Student: One phenylalanine stands out among the leucines and polar residues of this helical site. What protein is it in?

Tutor: A putative bacterial chaperone, DnaK, possibly just one domain of it. Every structure and binding change we discuss is computed, not measured.

Student: Here is the target: MQAKEKIAEEKTELEREIAHLKSLEATDKSDLDLQNWRFKSAIEDLKRQNRKLEEENIALKERDYGLNEQLTLQPQKPQ

And the starting minibinder, 86 residues long: SLSEEIREEIEKLSEKQKSLQEKFDKLEKPLEKLIEIVEKRIEKGGPESIEKQKKQLEEIEFLIKELRKSFKENKEIREKIKERLN

This is the structural model for those sequences.
Amino acid sequence: MQAKEKIAEEKTELEREIAHLKSLEATDKSDLDLQNWRFKSAIEDLKRQNRKLEEENIALKERDYGLNEQLTLQPQKPQ
Amino acid sequence: SLSEEIREEIEKLSEKQKSLQEKFDKLEKPLEKLIEIVEKRIEKGGPESIEKQKKQLEEIEFLIKELRKSFKENKEIREKIKERLN
């Protein structure tokens, strides 16, 4: 009967859909872990580079302080 | 002169920060999109491990905010010095 074949076809399609959904879920979870790791690694690298920049800015601030102190200790002529 | 040396260093550091900020900007929009994907998965009843991944992404967003604050503070230091030299 056509009804028996139609039910068997619907069961097969449902089983394929369930397998597909399980495959997508597992893939998505693994891909999300990889993406999280990539972003964390990139941000930690940028954070390290920024720390070096912060140290250079502090050194610049100290040089400027020394320059300002030198100018204060030397008499300056008005211009 | 010392003033010229300090101006040159300001320019050098500004270029370094610009390069670093460009690398940072390239990460921000893809990260926002990934967070949207994770939030949609949680709304659809995703597995408990997805909540852990959301927490990790939120920690990364916090680091991004800290970097933006550092960029602003570093730039302010250089701008104040530049104003004094003019």

How do they meet?

Tutor: The binder lays two helices along the target, covering that phenylalanine, F39, and the target's I43, L46, L53 and L60. Each round mutates the best design so far, the parent.

Student: Could L27M+I60A boost binding?

Tutor: No, it is predicted to reduce it, so the parent stays. In the binder's first helix, M27 keeps leucine's contacts with target F39 and A42 and adds I43. In the second, I60 rests against target F39, K40 and I43, whereas alanine only grazes I43. That lost bulk is the likelier cause, though neither mutation is tested alone.

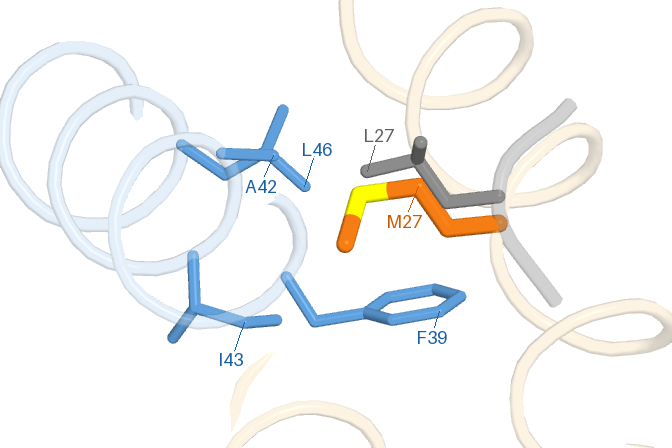
L27M near target F39, A42, I43 and L46, with the old side chain gray, the new one orange and target residues blue, as in all the close-ups. The close-ups each come from a single predicted structure, whose polar contacts are dashed; some don't hold up in repeat predictions, and the text doesn't count them.

Student: What is the expected outcome of L31F+L34V?

Tutor: Likely comparable to the parent, which we keep. Binder position 31 meets target F39 with either side chain. V34 also holds F39 but gives up leucine's contact with target Q35. This edge of the patch seems tolerant of size changes.

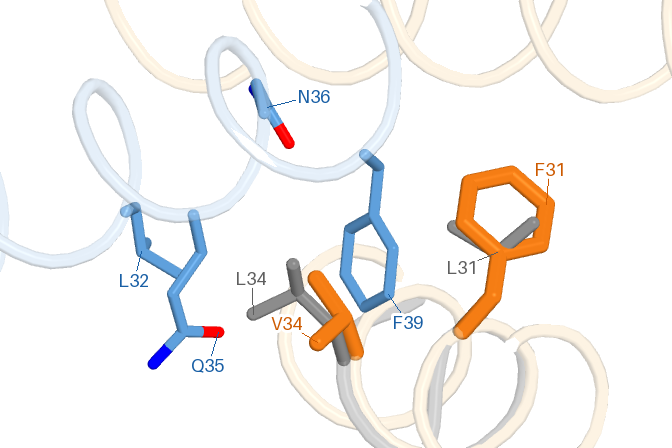
L31F and L34V beside target L32, Q35, N36 and F39.

Student: True or false: E9I+I81Y makes a weaker binder.

Tutor: True, far weaker by prediction, and it is dropped. In the parent, binder E9 and I81 both touch target L60, with E9 near target E56 and I81 against target D64. The variant cannot be placed reliably, so its contacts offer no explanation.

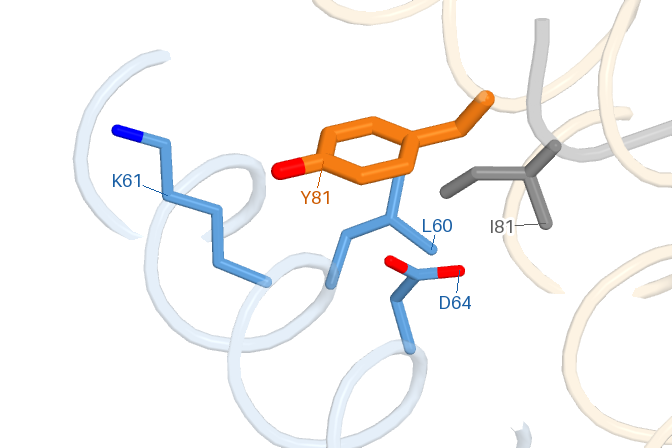
I81Y with target L60, K61 and D64.

Student: Does L20Q undermine what the parent does well?

Tutor: Yes, predicted binding falls, and the parent stands. Binder L20, midway along the first helix, nestles against target L46, Q49 and N50. Glutamine's version has no dependable pose, but I infer that a polar amide is a poor substitute for leucine in that sheltered spot.

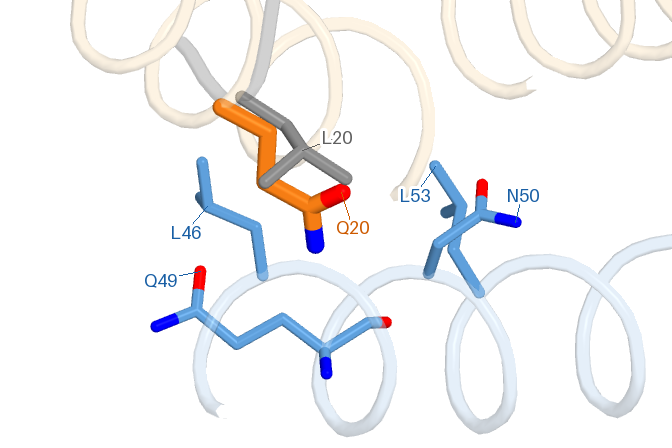
L20Q among target L46, Q49, N50 and L53.

Student: Could L63D strengthen binding?

Tutor: Yes, the model expects a gain, and this becomes the parent. Binder L63, in the second helix, lies against target I43 and K47. Aspartate keeps both contacts and forms a salt bridge with K47. That pairing apparently outweighs having the target's negative E44 nearby.

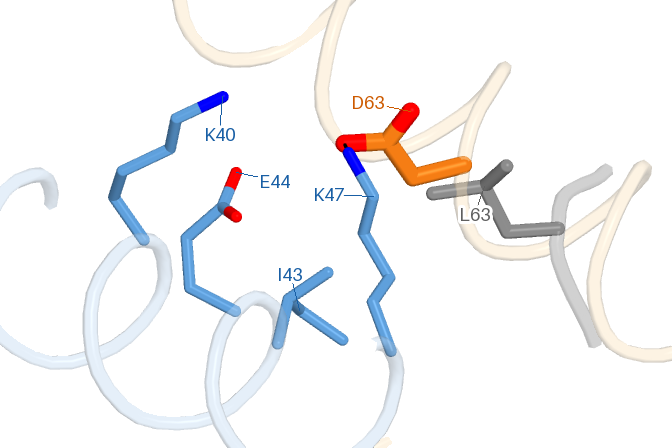
L63D near target K40, I43, E44 and K47.

Student: How should L27D+R41H+D63E+R84H compare?

Tutor: Likely much worse, so we discard it. No trustworthy pose emerges. In the parent, binder L27 covers target F39, A42 and L46, R41 hydrogen-bonds to target backbone, and D63 and R84 pair with target K47 and D64. Burying an aspartate at 27 could be costly, but any of these mutations may contribute.

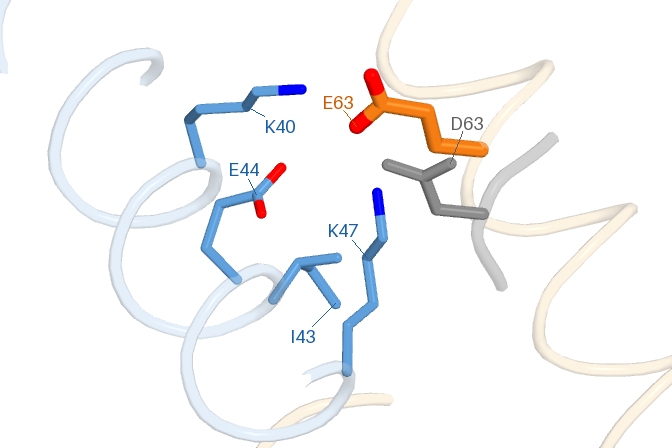
D63E by target K40, I43, E44 and K47, with the variant laid onto the earlier design's pose.

Student: True or false: L2W+E5L+I37V+S70N weakens binding.

Tutor: True in the prediction, and the parent remains. Binder L5 loses glutamate's salt bridge to target R63, and N70 only brushes target N50 and E54, where serine makes hydrogen bonds. W2 still touches target L67, and binder position 37 has no lasting contact either way. The lost polar links are plausible culprits.

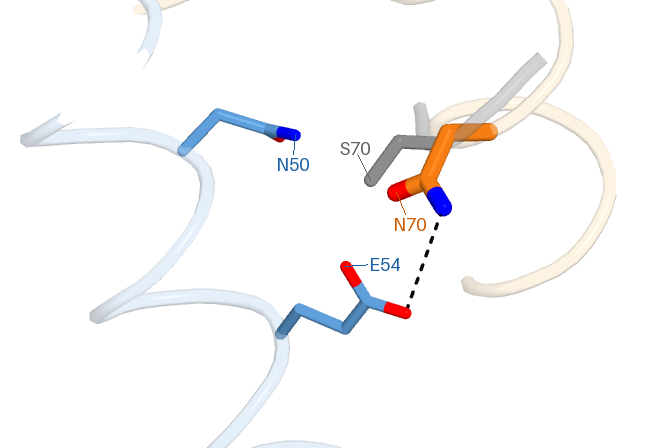
S70N beside target N50 and E54.

Student: Does L31V+Q53L undercut the parent?

Tutor: No, it is predicted to build on it, and we carry both forward. Binder V31 retains target F39. Binder Q53 touches target L32 and hydrogen-bonds to D33 and the K29 backbone; leucine gives up those bonds and settles against L32 and N36. Binder I50 also gains target K29. Nonpolar contact may suit this end, though the mutations share the credit.

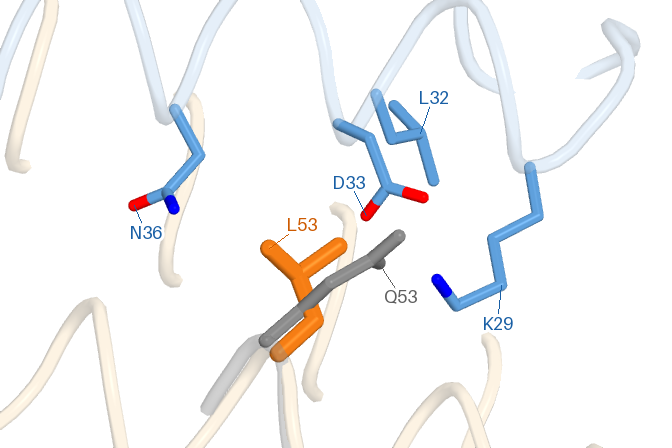
Q53L with target K29, L32, D33 and N36.

Student: Could L2E+F24V+L67I+N74Q improve binding?

Tutor: Yes, it likely does, making this the parent. Binder E2 keeps target L67 and adds a salt bridge to R63. Binder Q74, longer than asparagine, keeps target E54 and N57, reaches L53, and hydrogen-bonds to N50 and N57. Binder I67 trades target I43 for L46 while retaining K47 and N50, and V24 largely withdraws from L46. The new polar links may explain the gain, but none is isolated.

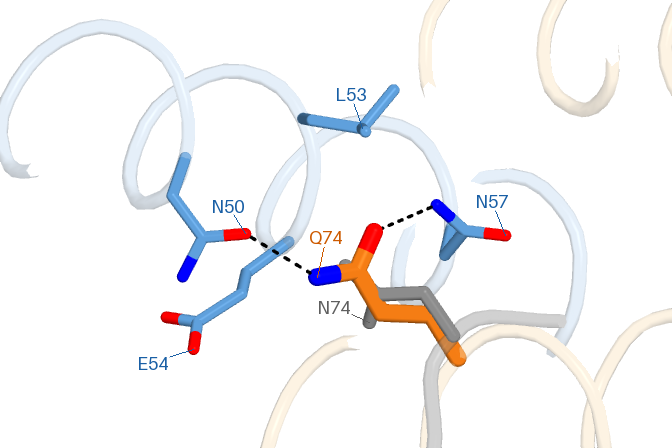
N74Q among target N50, L53, E54 and N57.

Student: What do you expect from I77L?

Tutor: Binding likely stays level, and the mutation is not kept. Binder I77 only skims target N57 and K61, while leucine leans properly on K61. Far away, binder R41 loses its salt bridge to target D28. The changes may cancel, or both may matter little.

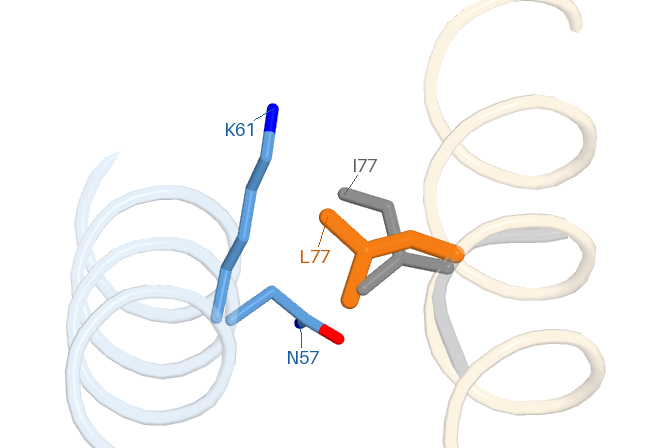
I77L near target N57 and K61, with the old binder laid onto the new pose.

Student: True or false: I37K+G46N+P47S+Q74G gives a weaker binder.

Tutor: True, as modelled, so the parent holds. Binder K37 gains a firmer contact with target L32, while the mutations in the binder's loop, at 46 and 47, lose a faint touch on target E25. G74 forfeits glutamine's hydrogen bonds and barely reaches target N57. Glycine also tends to destabilize helices, making it my main suspect.

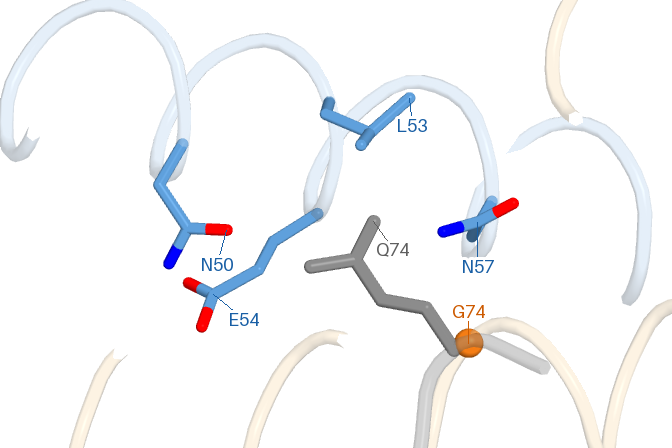
Q74G with target N50, L53, E54 and N57.

Student: Does E9I by itself undermine the parent?

Tutor: No, it is predicted to keep pace, and we leave it out. Isoleucine maintains the contact with target L60 and removes the like charge near target E56, with no evident benefit. That points to I81Y as the trouble in the earlier pair, although the parent has changed since.

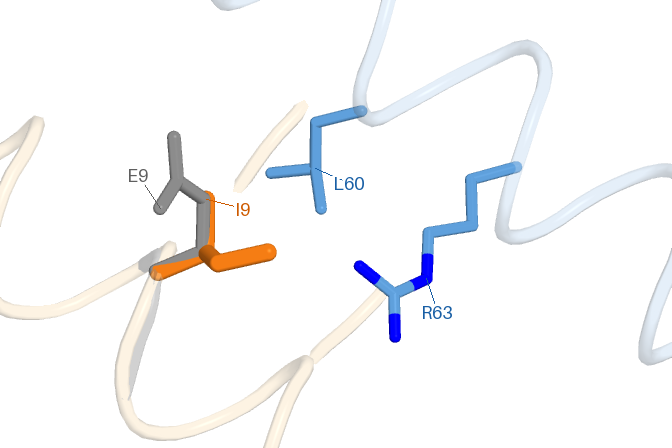
E9I near target L60 and R63, with the old binder laid onto the new pose.

Student: Could P30A+Q56E boost binding?

Tutor: No, a large drop is predicted, and it is rejected. Binder P30 touches target F39, and binder Q56 hydrogen-bonds to target N36. The variant sits in a different pose, where neither new residue holds the target. Losing proline could reshape the first helix, or the new charge could be unwelcome; this round cannot separate them.

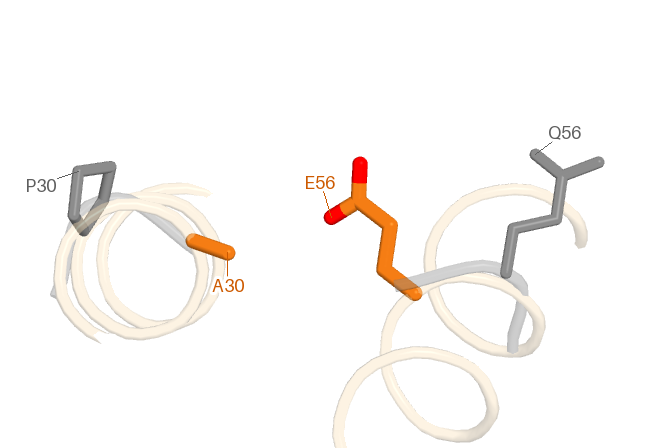
P30A and Q56E, with the old binder laid onto the new pose and no target residue close enough to draw.

Student: What is the forecast for L34Q?

Tutor: Likely on a par with the parent, which stays. Binder L34 touches target L32, Q35 and F39. Glutamine loses L32 but keeps the others and hydrogen-bonds to N36. As with valine earlier, this position appears accommodating.

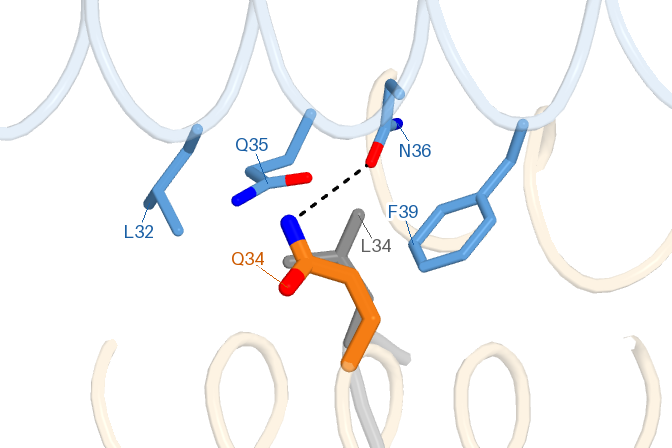
L34Q beside target L32, Q35, N36 and F39.

Student: True or false: L13Y weakens binding.

Tutor: False; predicted binding barely shifts, and we retain leucine. Binder L13 lies against target L53, E56, N57 and L60, and tyrosine keeps all but N57. There seems to be room for a ring, but no reward.

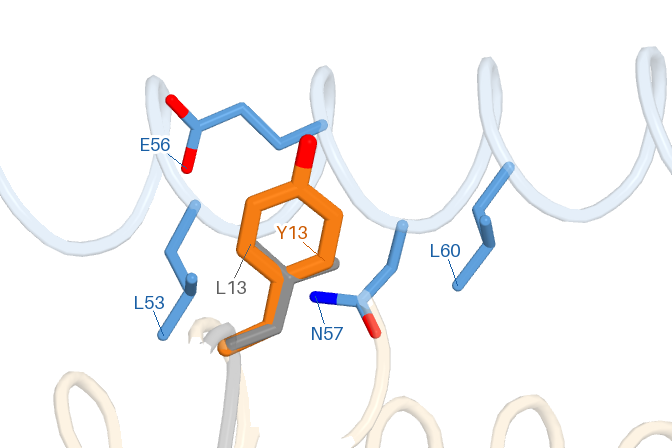
L13Y near target L53, E56, N57 and L60, with the old binder laid onto the new pose.

Student: Does L20I+L27E+R78Q+R84F undermine the parent?

Tutor: Yes, severely in the prediction, so it is set aside. Binder I20 keeps target Q49 but exchanges L46 and N50 for L53. E27 loses target A42 and puts a charge against F39 and I43. Q78 preserves the hydrogen bond to target N57, while F84 swaps the salt bridge to target D64 for contacts with D64, L67, N68 and L71. Blame is uncertain, but both variants with an acid at 27 fare very poorly, and both also lose R84.

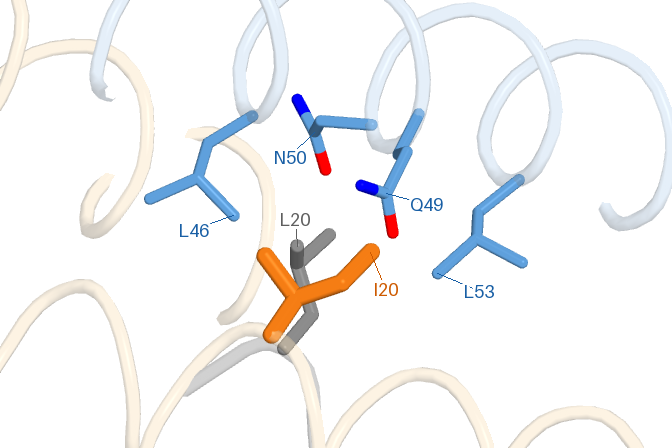
L20I among target L46, Q49, N50 and L53.

Student: Could S19E+K52R tighten binding?

Tutor: No, it is expected to stay level, and the parent is unchanged. Neither binder position makes sustained contact with the target before or after, which probably explains the indifference.

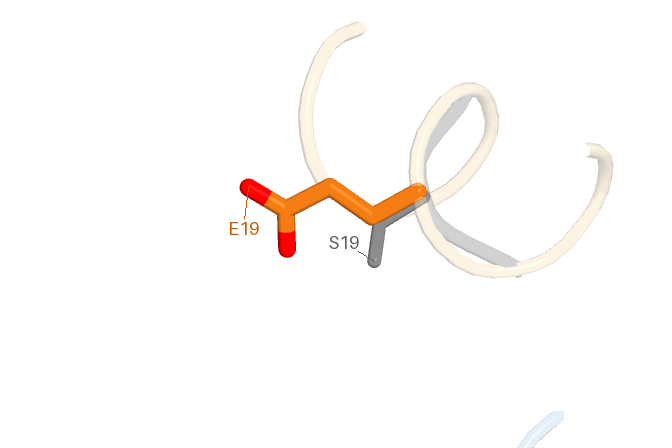
S19E, with the old binder laid onto the new pose and no target residue close enough to draw.

Student: Which design comes out best overall?

Tutor: The one from the ninth round, carrying L2E+F24V+L31V+Q53L+L63D+L67I+N74Q. It is predicted to bind far better than the start, with a confidently modelled interface.

Its sequence is: SESEEIREEIEKLSEKQKSLQEKVDKLEKPVEKLIEIVEKRIEKGGPESIEKLKKQLEEIEFDIKEIRKSFKEQKEIREKIKERLN

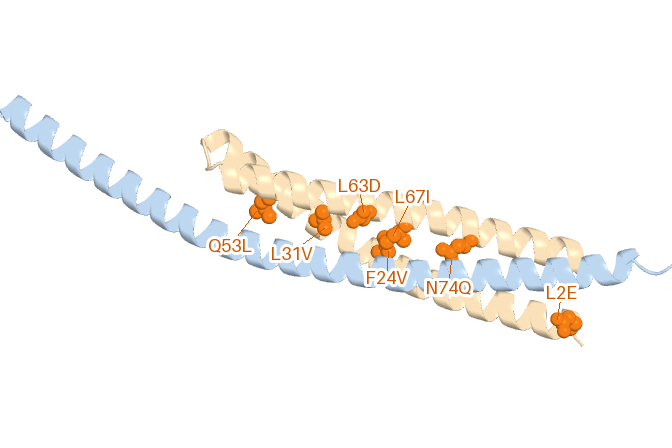
The final complex, with the target pale blue, the binder pale orange and side chains that differ from the start as orange spheres.

Student: So what does this target want from a binder?

Tutor: The predictions favor nonpolar cover along its helix: binder L20 against target L46, L27 and I60 around target F39 and I43, and L13 and I81 at target L60. Leucine at binder 53, facing target L32, belongs to an improving pair.

Around that core, they favor matched polar partners. Binder D63 with target K47 is the only gain traced to a single mutation. Evidence from combined mutations supports binder E2 and E5 at target R63, R84 at target D64, Q56 at target N36, and S70 and Q74 at the target's N50, E54 and N57. Binder positions 9, 13, 31, 34 and 77 tolerate the substitutions tried.

The predictions argue against glutamine at binder 20 and, less directly, against acids at 27, alanine at 60, glycine at 74, tyrosine at 81, and replacing P30 and Q56 together.